The target is a RecA/RadA family phage recombinase from Sphingomonas, possibly a single domain of it.

Target sequence: MATVQINLGLVTALTLNGADLPIFDSVDAQAETLDSTAGNVVASKTGKRGYVWCITALDAIWVKFGAAPIATSGDGWLIGAGQTRTFKVTADGEKVAIKAAG

Starting minibinder sequence: SNFKMKPKEFIERLMAMKEKSLSELVKKGKLSEDAKQKIMFEVQQELAKAYDKNPKPWSKKEIEKILKRIGAMVKKNHGIDSDEAAAFLAMLN

Modelled complex:
Amino acid sequence: MATVQINLGLVTALTLNGADLPIFDSVDAQAETLDSTAGNVVASKTGKRGYVWCITALDAIWVKFGAAPIATSGDGWLIGAGQTRTFKVTADGEKVAIKAAG
Amino acid sequence: SNFKMKPKEFIERLMAMKEKSLSELVKKGKLSEDAKQKIMFEVQQELAKAYDKNPKPWSKKEIEKILKRIGAMVKKNHGIDSDEAAAFLAMLN
Repeated sequence: MATVQINLGLVTALTLNGADLPIFDSVDAQAETLDSTAGNVVASKTGKRGYVWCITALDAIWVKFGAAPIATSGDGWLIGAGQTRTFKVTADGEKVAIKAAG
Repeated sequence: SNFKMKPKEFIERLMAMKEKSLSELVKKGKLSEDAKQKIMFEVQQELAKAYDKNPKPWSKKEIEKILKRIGAMVKKNHGIDSDEAAAFLAMLN
């Protein structure tokens, strides 16, 4: 099983000695684990504007966002093996699909 | 008979039609919002599996098979008969 971890949550700022430190709010973070070896996999979580997708891939994947996304090589975002990337939700109802890159 | 449709276009159109249809049931109090979201997810995942099996343009016969399978799945899991399949197939002619 090639794990893809998807978190959907808010990023908030903490004021620390006059500086803001943006961090994920773990209390409201939604989480889902997907298997990139299963082909095109759609996450069950639905994005809302103001939220952020945080996606960690153990093996490289293609990522596609949209109302009814299908992940295709070269179309969307590439996340390398062992990397985490974050993406702003661009519309209410946004979905995400992933597939193995290799 | 010689009709073909790109799978991504079919998926996008079918999901939009399902969203509208299920939203009407929610407005009428015949379906919960949670059940609607679960149906939408299950249908989209099934369509994604179909894409993986054949990403090239789908024939009318392949589309009919996919729609029958989705309708049976939704009826089995949620007790809802879908009329959208017949309406969608009529729009493909």

Every structure and every effect on binding described here is a computed prediction, not a measurement.

## Mutant 1

Problem: What happens when the binder's second helix takes two edits, phenylalanine 41 to glycine and aspartate 52 to serine?

Solution: The pair is computed to be strongly unfavorable, and no reliable complex emerges. In the starting design, Phe41 rests against target Ala43 and Ser44, while Asp52 contacts target Gly39 and hydrogen-bonds to Asn40. Glycine removes the ring and serine has less reach, so either could be responsible. The starting design remains the current lead.

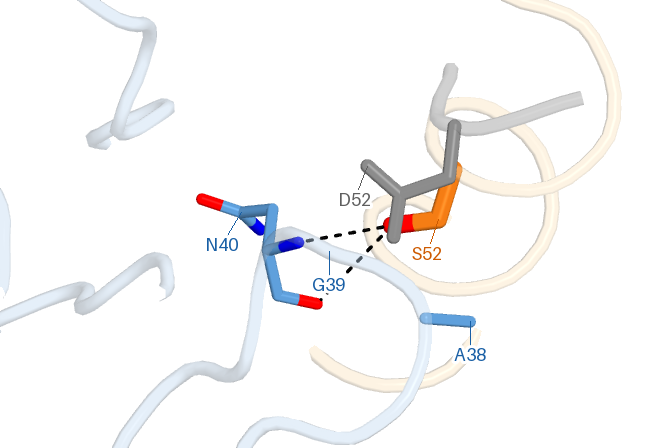
Aspartate 52 to serine near target Ala38, Gly39 and Asn40, with the old side chain gray, the new one orange and target residues blue. In every panel, a dashed line is a polar contact in that particular model; the text goes by what most predictions agree on, which may be fewer bonds.

## Mutant 2

Problem: How does glutamine 37 to lysine, in the binder's second helix, fare?

Solution: It is computed to be unfavorable. Gln37 only grazes target Thr46 and Lys95, and lysine keeps no lasting contact. A positive charge near Lys95 may be unwelcome.

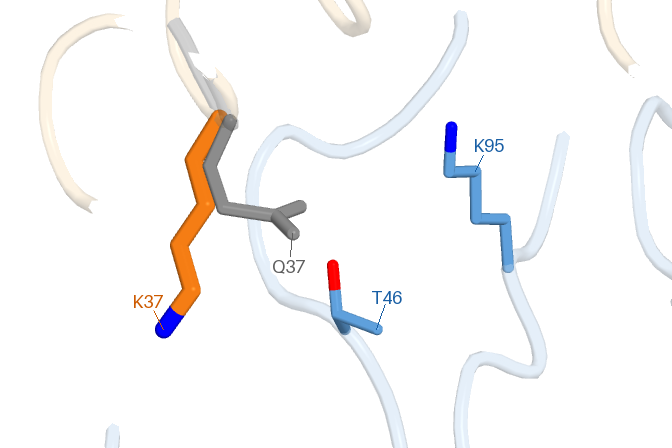
Glutamine 37 to lysine, with target Thr46 and Lys95.

## Mutant 3

Problem: What does phenylalanine 41 to histidine do in the binder?

Solution: This edit is computed to be favorable and gives the new current lead. Phe41 lay against target Ala43 and Ser44; His41 lies against Val42 and Ser44 and hydrogen-bonds to the Val42 backbone. Histidine keeps a flat ring while adding nitrogens, which probably suits the exposed backbone of this loop.

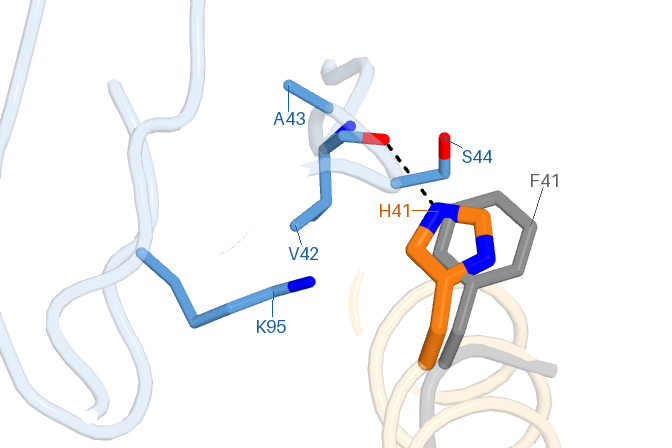
Phenylalanine 41 to histidine, with target Val42, Ala43, Ser44 and Lys95.

## Mutant 4

Problem: What follows from histidine 41 to phenylalanine, combined with serine 82 to isoleucine in a binder loop?

Solution: The computed effect is unfavorable, so His41 stays. Phe41 touches target Val42, Ala43 and Ser44 but cannot make the backbone hydrogen bond. Neither residue at binder position 82 engages the target. Given mutant 3, the lost bond is the likelier cause.

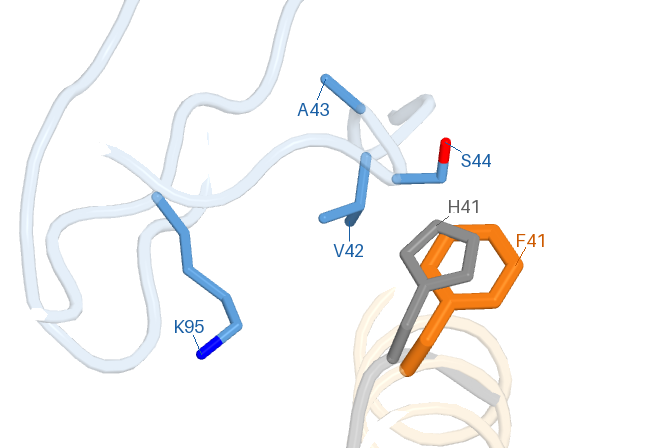
Histidine 41 to phenylalanine, with target Val42, Ala43, Ser44 and Lys95.

## Mutant 5

Problem: How does the binder's second helix respond to glutamine 44 to phenylalanine plus aspartate 52 to arginine?

Solution: Together they are computed to be highly unfavorable, leaving the binder's placement uncertain. Gln44 sits against target Val42 and Ala68 and hydrogen-bonds to the Pro69 backbone, a bond phenylalanine cannot make. Arginine puts a long, positive side chain where Asp52 meets target Asn40. Either could disrupt the fit.

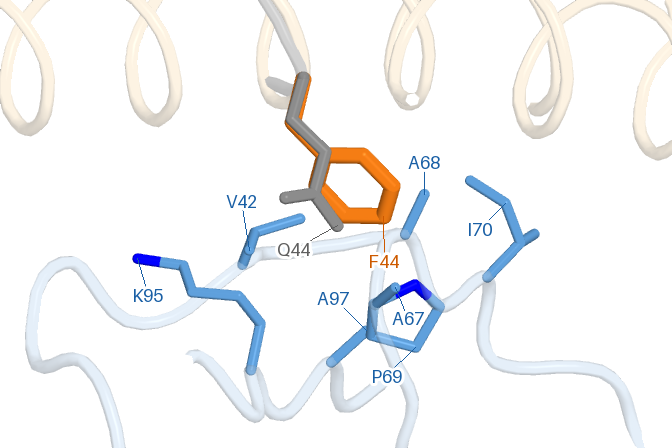
Glutamine 44 to phenylalanine, laid onto the earlier design's pose, near target Val42, Ala68 and Pro69.

## Mutant 6

Problem: What comes of isoleucine 11 to valine, in the binder's first helix, with glutamine 44 to arginine?

Solution: This mutant is computed to be very unfavorable. Val11 keeps the contact with target Ile70 and adds Ala68. Arg44 trades the Pro69 backbone bond for one to target Ala67 and lies against the like-charged Lys95. Binder Ala48 gains contact with target Asn40, but His41 loses its hold on Val42. Repulsion and this rearrangement plausibly contribute, though neither edit is tested alone.

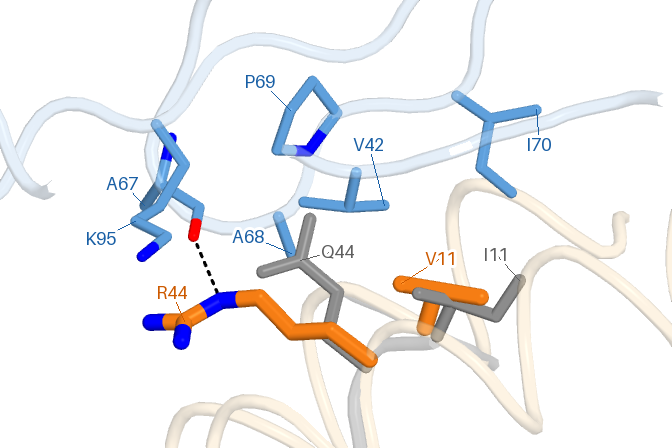
Glutamine 44 to arginine and isoleucine 11 to valine, with target Val42, Ala67, Pro69, Ile70 and Lys95.

## Mutant 7

Problem: Consider glutamine 45 to leucine and aspartate 52 to glutamate, both in the binder's second helix. What is the effect?

Solution: A strongly unfavorable effect is computed, with no dependable docking. Gln45 hydrogen-bonds to the backbone of target Asn40 and Val42, which leucine's side chain cannot do. Glutamate retains Asp52's charge but may be too long to bond to Asn40 in the same way.

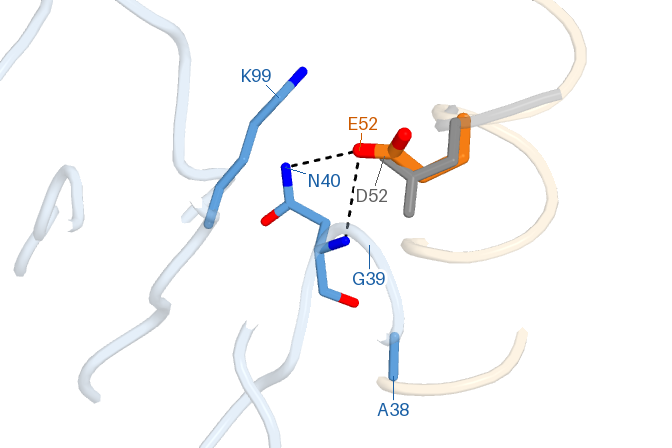
Aspartate 52 to glutamate, with target Ala38, Gly39, Asn40 and Lys99.

## Mutant 8

Problem: How does tyrosine 51 to leucine, in the binder's second helix, compare with the current lead?

Solution: On its own, this edit is computed to be highly unfavorable. Tyr51 packs against target Ile70, whereas Leu51 merely brushes Ile70 and Asn40. Being hydrophobic seems insufficient here; the ring's reach and broad face probably matter.

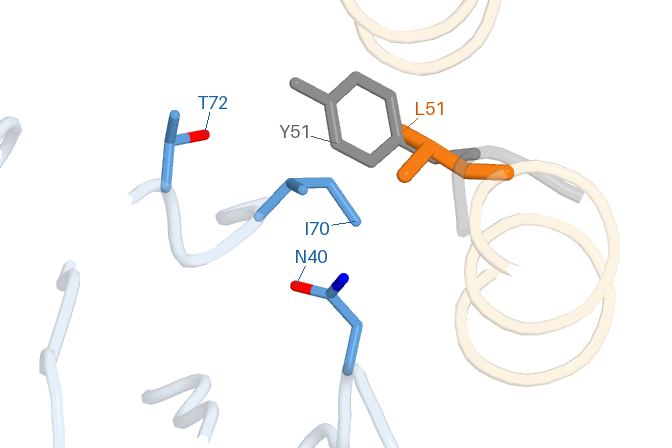
Tyrosine 51 to leucine, with target Asn40, Ile70 and Thr72.

## Mutant 9

Problem: What results from methionine 15 to phenylalanine, in the binder's first helix, alongside glutamine 45 to glutamate?

Solution: The combination is computed to be very unfavorable, and the model cannot place the binder with confidence. A rigid ring may fit poorly where flexible Met15 meets target Ala68. Glutamate lacks the amide hydrogens that Gln45 can donate to the target backbone. Their shares cannot be separated.

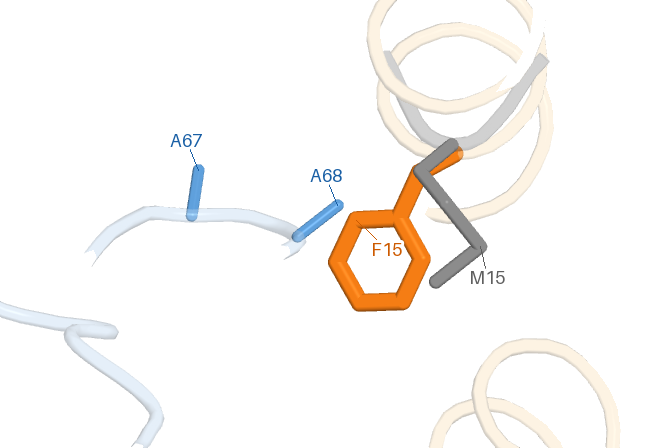
Methionine 15 to phenylalanine, with target Ala67 and Ala68.

## Mutant 10

Problem: What do glutamine 44 to histidine and, in a binder loop, proline 57 to glutamate do?

Solution: They are computed to be about neutral, and neither is kept. His44 preserves Gln44's contacts with target Val42 and Ala68 and its bond to the Pro69 backbone, and also packs against Pro69. Binder position 57 makes no persistent target contact either way. Histidine appears a workable substitute.

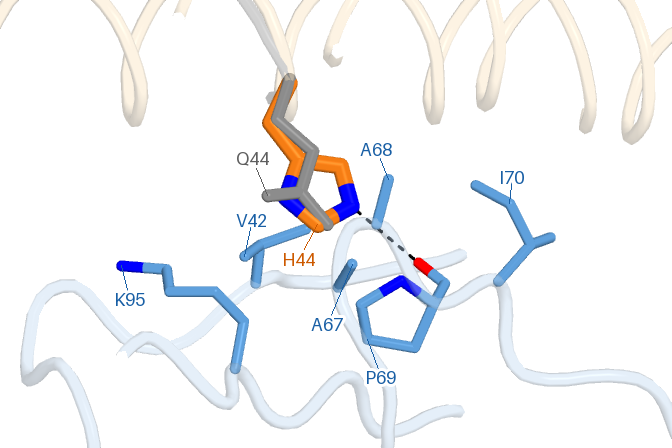
Glutamine 44 to histidine, with target Val42, Ala68, Pro69 and Lys95.

## Mutant 11

Problem: How do glutamine 44 to tyrosine and alanine 48 to leucine, a turn apart in the binder's second helix, fare?

Solution: They are computed to be strongly unfavorable. Tyr44 adds packing against target Pro69 and Lys95 and a bond to the Ala68 backbone. Leu48 presses on target Asn40, Val42 and Ile70, which Ala48 only skims. Binder Glu12 and Gln45 also gain packing. However, binder Lys8 loses its bonds to target Thr72 and Asp75, and Ile11 leaves Ile70. The added bulk may pry the first helix away.

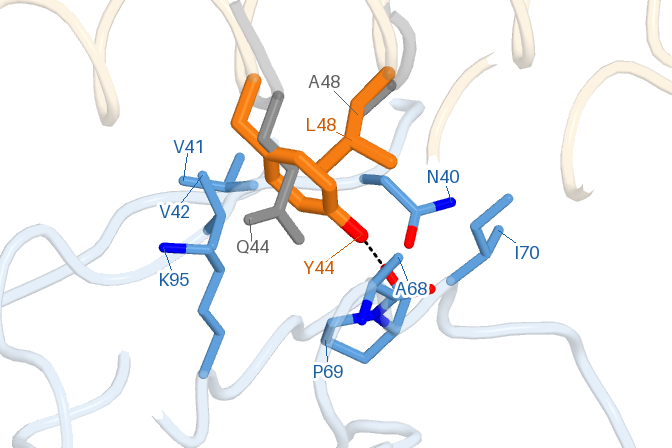
Glutamine 44 to tyrosine and alanine 48 to leucine, with target Asn40, Val42, Ala68, Pro69, Ile70 and Lys95.

## Mutant 12

Problem: What if the binder takes tyrosine 51 to aspartate and aspartate 52 to alanine?

Solution: The outcome is computed to be very unfavorable, without a trustworthy pose. Asp51 offers a charge in place of the ring that covers target Ile70, and alanine cannot reproduce Asp52's hydrogen bonds to Asn40. Mutant 8 suggests that losing the ring could suffice.

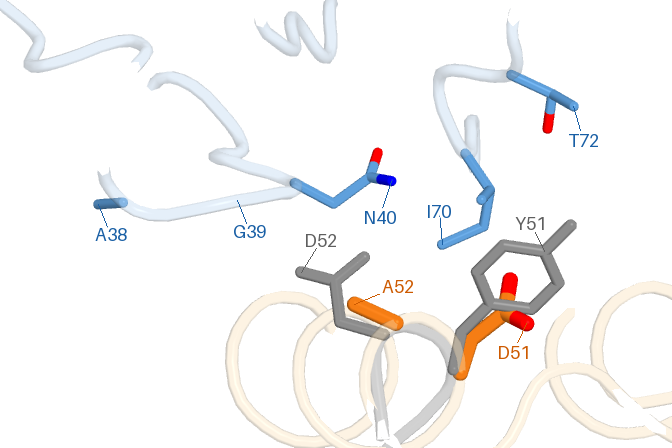
Aspartate 52 to alanine and tyrosine 51 to aspartate, laid onto the earlier design's pose, near target Gly39, Asn40 and Ile70.

## Mutant 13

Problem: What is the effect of histidine 41 to alanine in the binder?

Solution: Alanine is computed to be highly unfavorable. It loses both the bond to the target Val42 backbone and the packing against Val42 and Ser44. Phenylalanine costs less, suggesting that the ring and the bond each contribute.

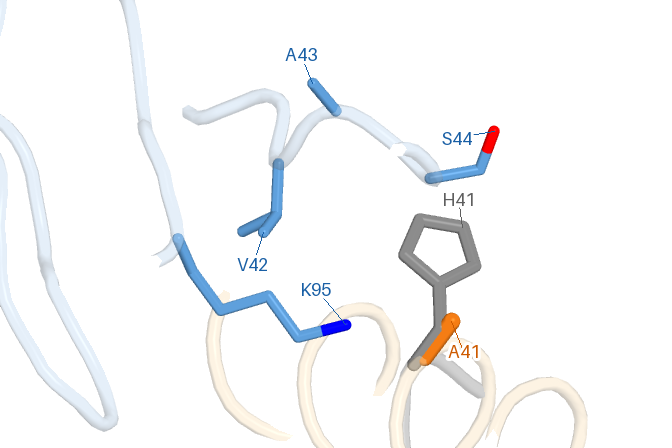
Histidine 41 to alanine, with target Val42, Ala43, Ser44 and Lys95.

## Mutant 14

Problem: How does lysine 4 to leucine, in a binder loop, fare with glutamine 44 to histidine?

Solution: The pair is computed to be favorable, and both edits pass into the current lead. His44 again keeps Gln44's contacts and adds packing against target Pro69. Binder position 4 has no stable target contact before or after. Since His44 with a different partner edit is neutral in mutant 10, the contacts do not fully explain the gain, and neither edit can take sole credit.

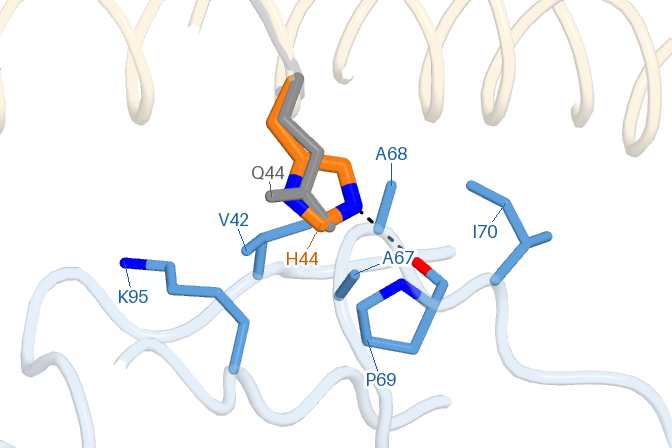
Glutamine 44 to histidine, with target Val42, Ala68, Pro69 and Lys95.

## Mutant 15

Problem: What happens to the binder with glutamine 45 to glutamate and alanine 48 to tyrosine?

Solution: These edits are computed to be strongly unfavorable, and no convincing complex forms in the model. Glutamate may forfeit Gln45's bonds to the backbone of target Asn40 and Val42. Tyrosine may crowd the space Ala48 occupies beside target Asn40, Val42 and Ile70.

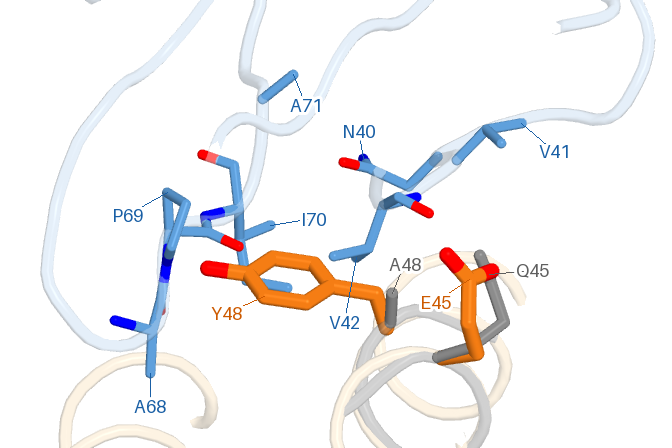
Glutamine 45 to glutamate and alanine 48 to tyrosine, laid onto the earlier design's pose, near target Asn40, Val42 and Ile70.

## Mutant 16

Problem: How does the binder respond to isoleucine 11 to tryptophan and glutamine 45 to tryptophan?

Solution: The computed result is very unfavorable, with the binding position unresolved. Ile11 rests on target Ile70, and Gln45 bonds to the backbone of target Asn40 and Val42. Tryptophan may be too bulky at either site.

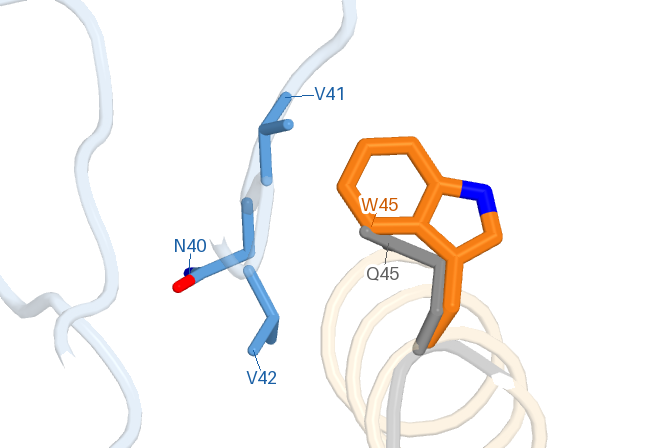
Glutamine 45 to tryptophan, laid onto the earlier design's pose, near target Asn40, Val41 and Val42.

## Mutant 17

Problem: What follows from the binder edits glutamine 45 to isoleucine and aspartate 52 to proline?

Solution: This mutant is computed to be highly unfavorable and has no reliable placement. Neither new side chain can make the hydrogen bonds that Gln45 and Asp52 form around target Asn40. Proline may also distort the helix.

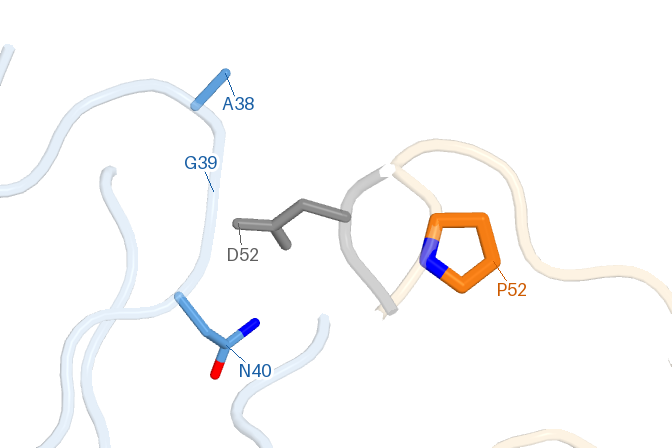
Aspartate 52 to proline, with target Ala38, Gly39 and Asn40.

## Mutant 18

Problem: What does aspartate 81 to glutamate, in a binder loop, do?

Solution: It is computed to be essentially neutral and is not kept. The charge is unchanged, and neither side chain holds a contact with the target.

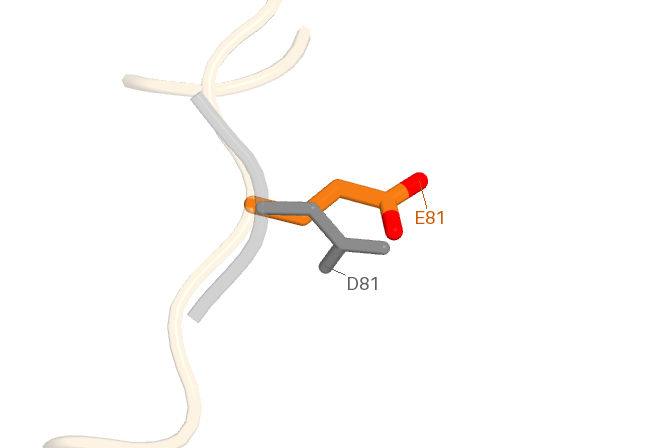
Aspartate 81 to glutamate, with no target residue close enough to be drawn.

## The resulting design

The best design overall is mutant 14, carrying lysine 4 to leucine, phenylalanine 41 to histidine and glutamine 44 to histidine. Its interface is confidently modelled and is computed to be far more favorable than the starting one.

Final sequence: SNFLMKPKEFIERLMAMKEKSLSELVKKGKLSEDAKQKIMHEVHQELAKAYDKNPKPWSKKEIEKILKRIGAMVKKNHGIDSDEAAAFLAMLN

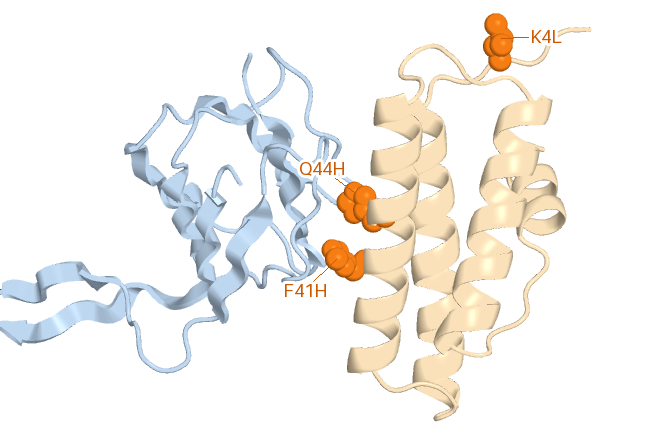
The whole final complex, with the target pale blue, the binder pale orange and the side chains that differ from the start as orange spheres.

## What the target wants

Along the target loop from Gly39 to Thr46, the predictions favor polar side chains that can hydrogen-bond, especially to backbone. Binder His41 pairs a ring with a bond to Val42, Gln45 bonds to Asn40 and Val42, and Asp52 holds Asn40. Every mutant altering Gln45 or Asp52 is computed to be strongly unfavorable, though each carries another edit too. Binder Gln37 bonds to target Thr46 in the final model.

Around target Ala68 to Asp75, the predictions favor histidine or glutamine at binder position 44 to bond to the Pro69 backbone, Tyr51 and Ile11 to cover Ile70, and Met15 against Ala68. Binder Lys8 also lies on Ile70, bonds to Thr72 and forms a salt bridge with Asp75.

The predictions argue against removing the rings at binder positions 41 and 51. More tentatively, they warn against positive charge near target Lys95 and against bulky replacements at binder positions 44 and 48, where extra local contacts can come at the expense of the first helix's grip.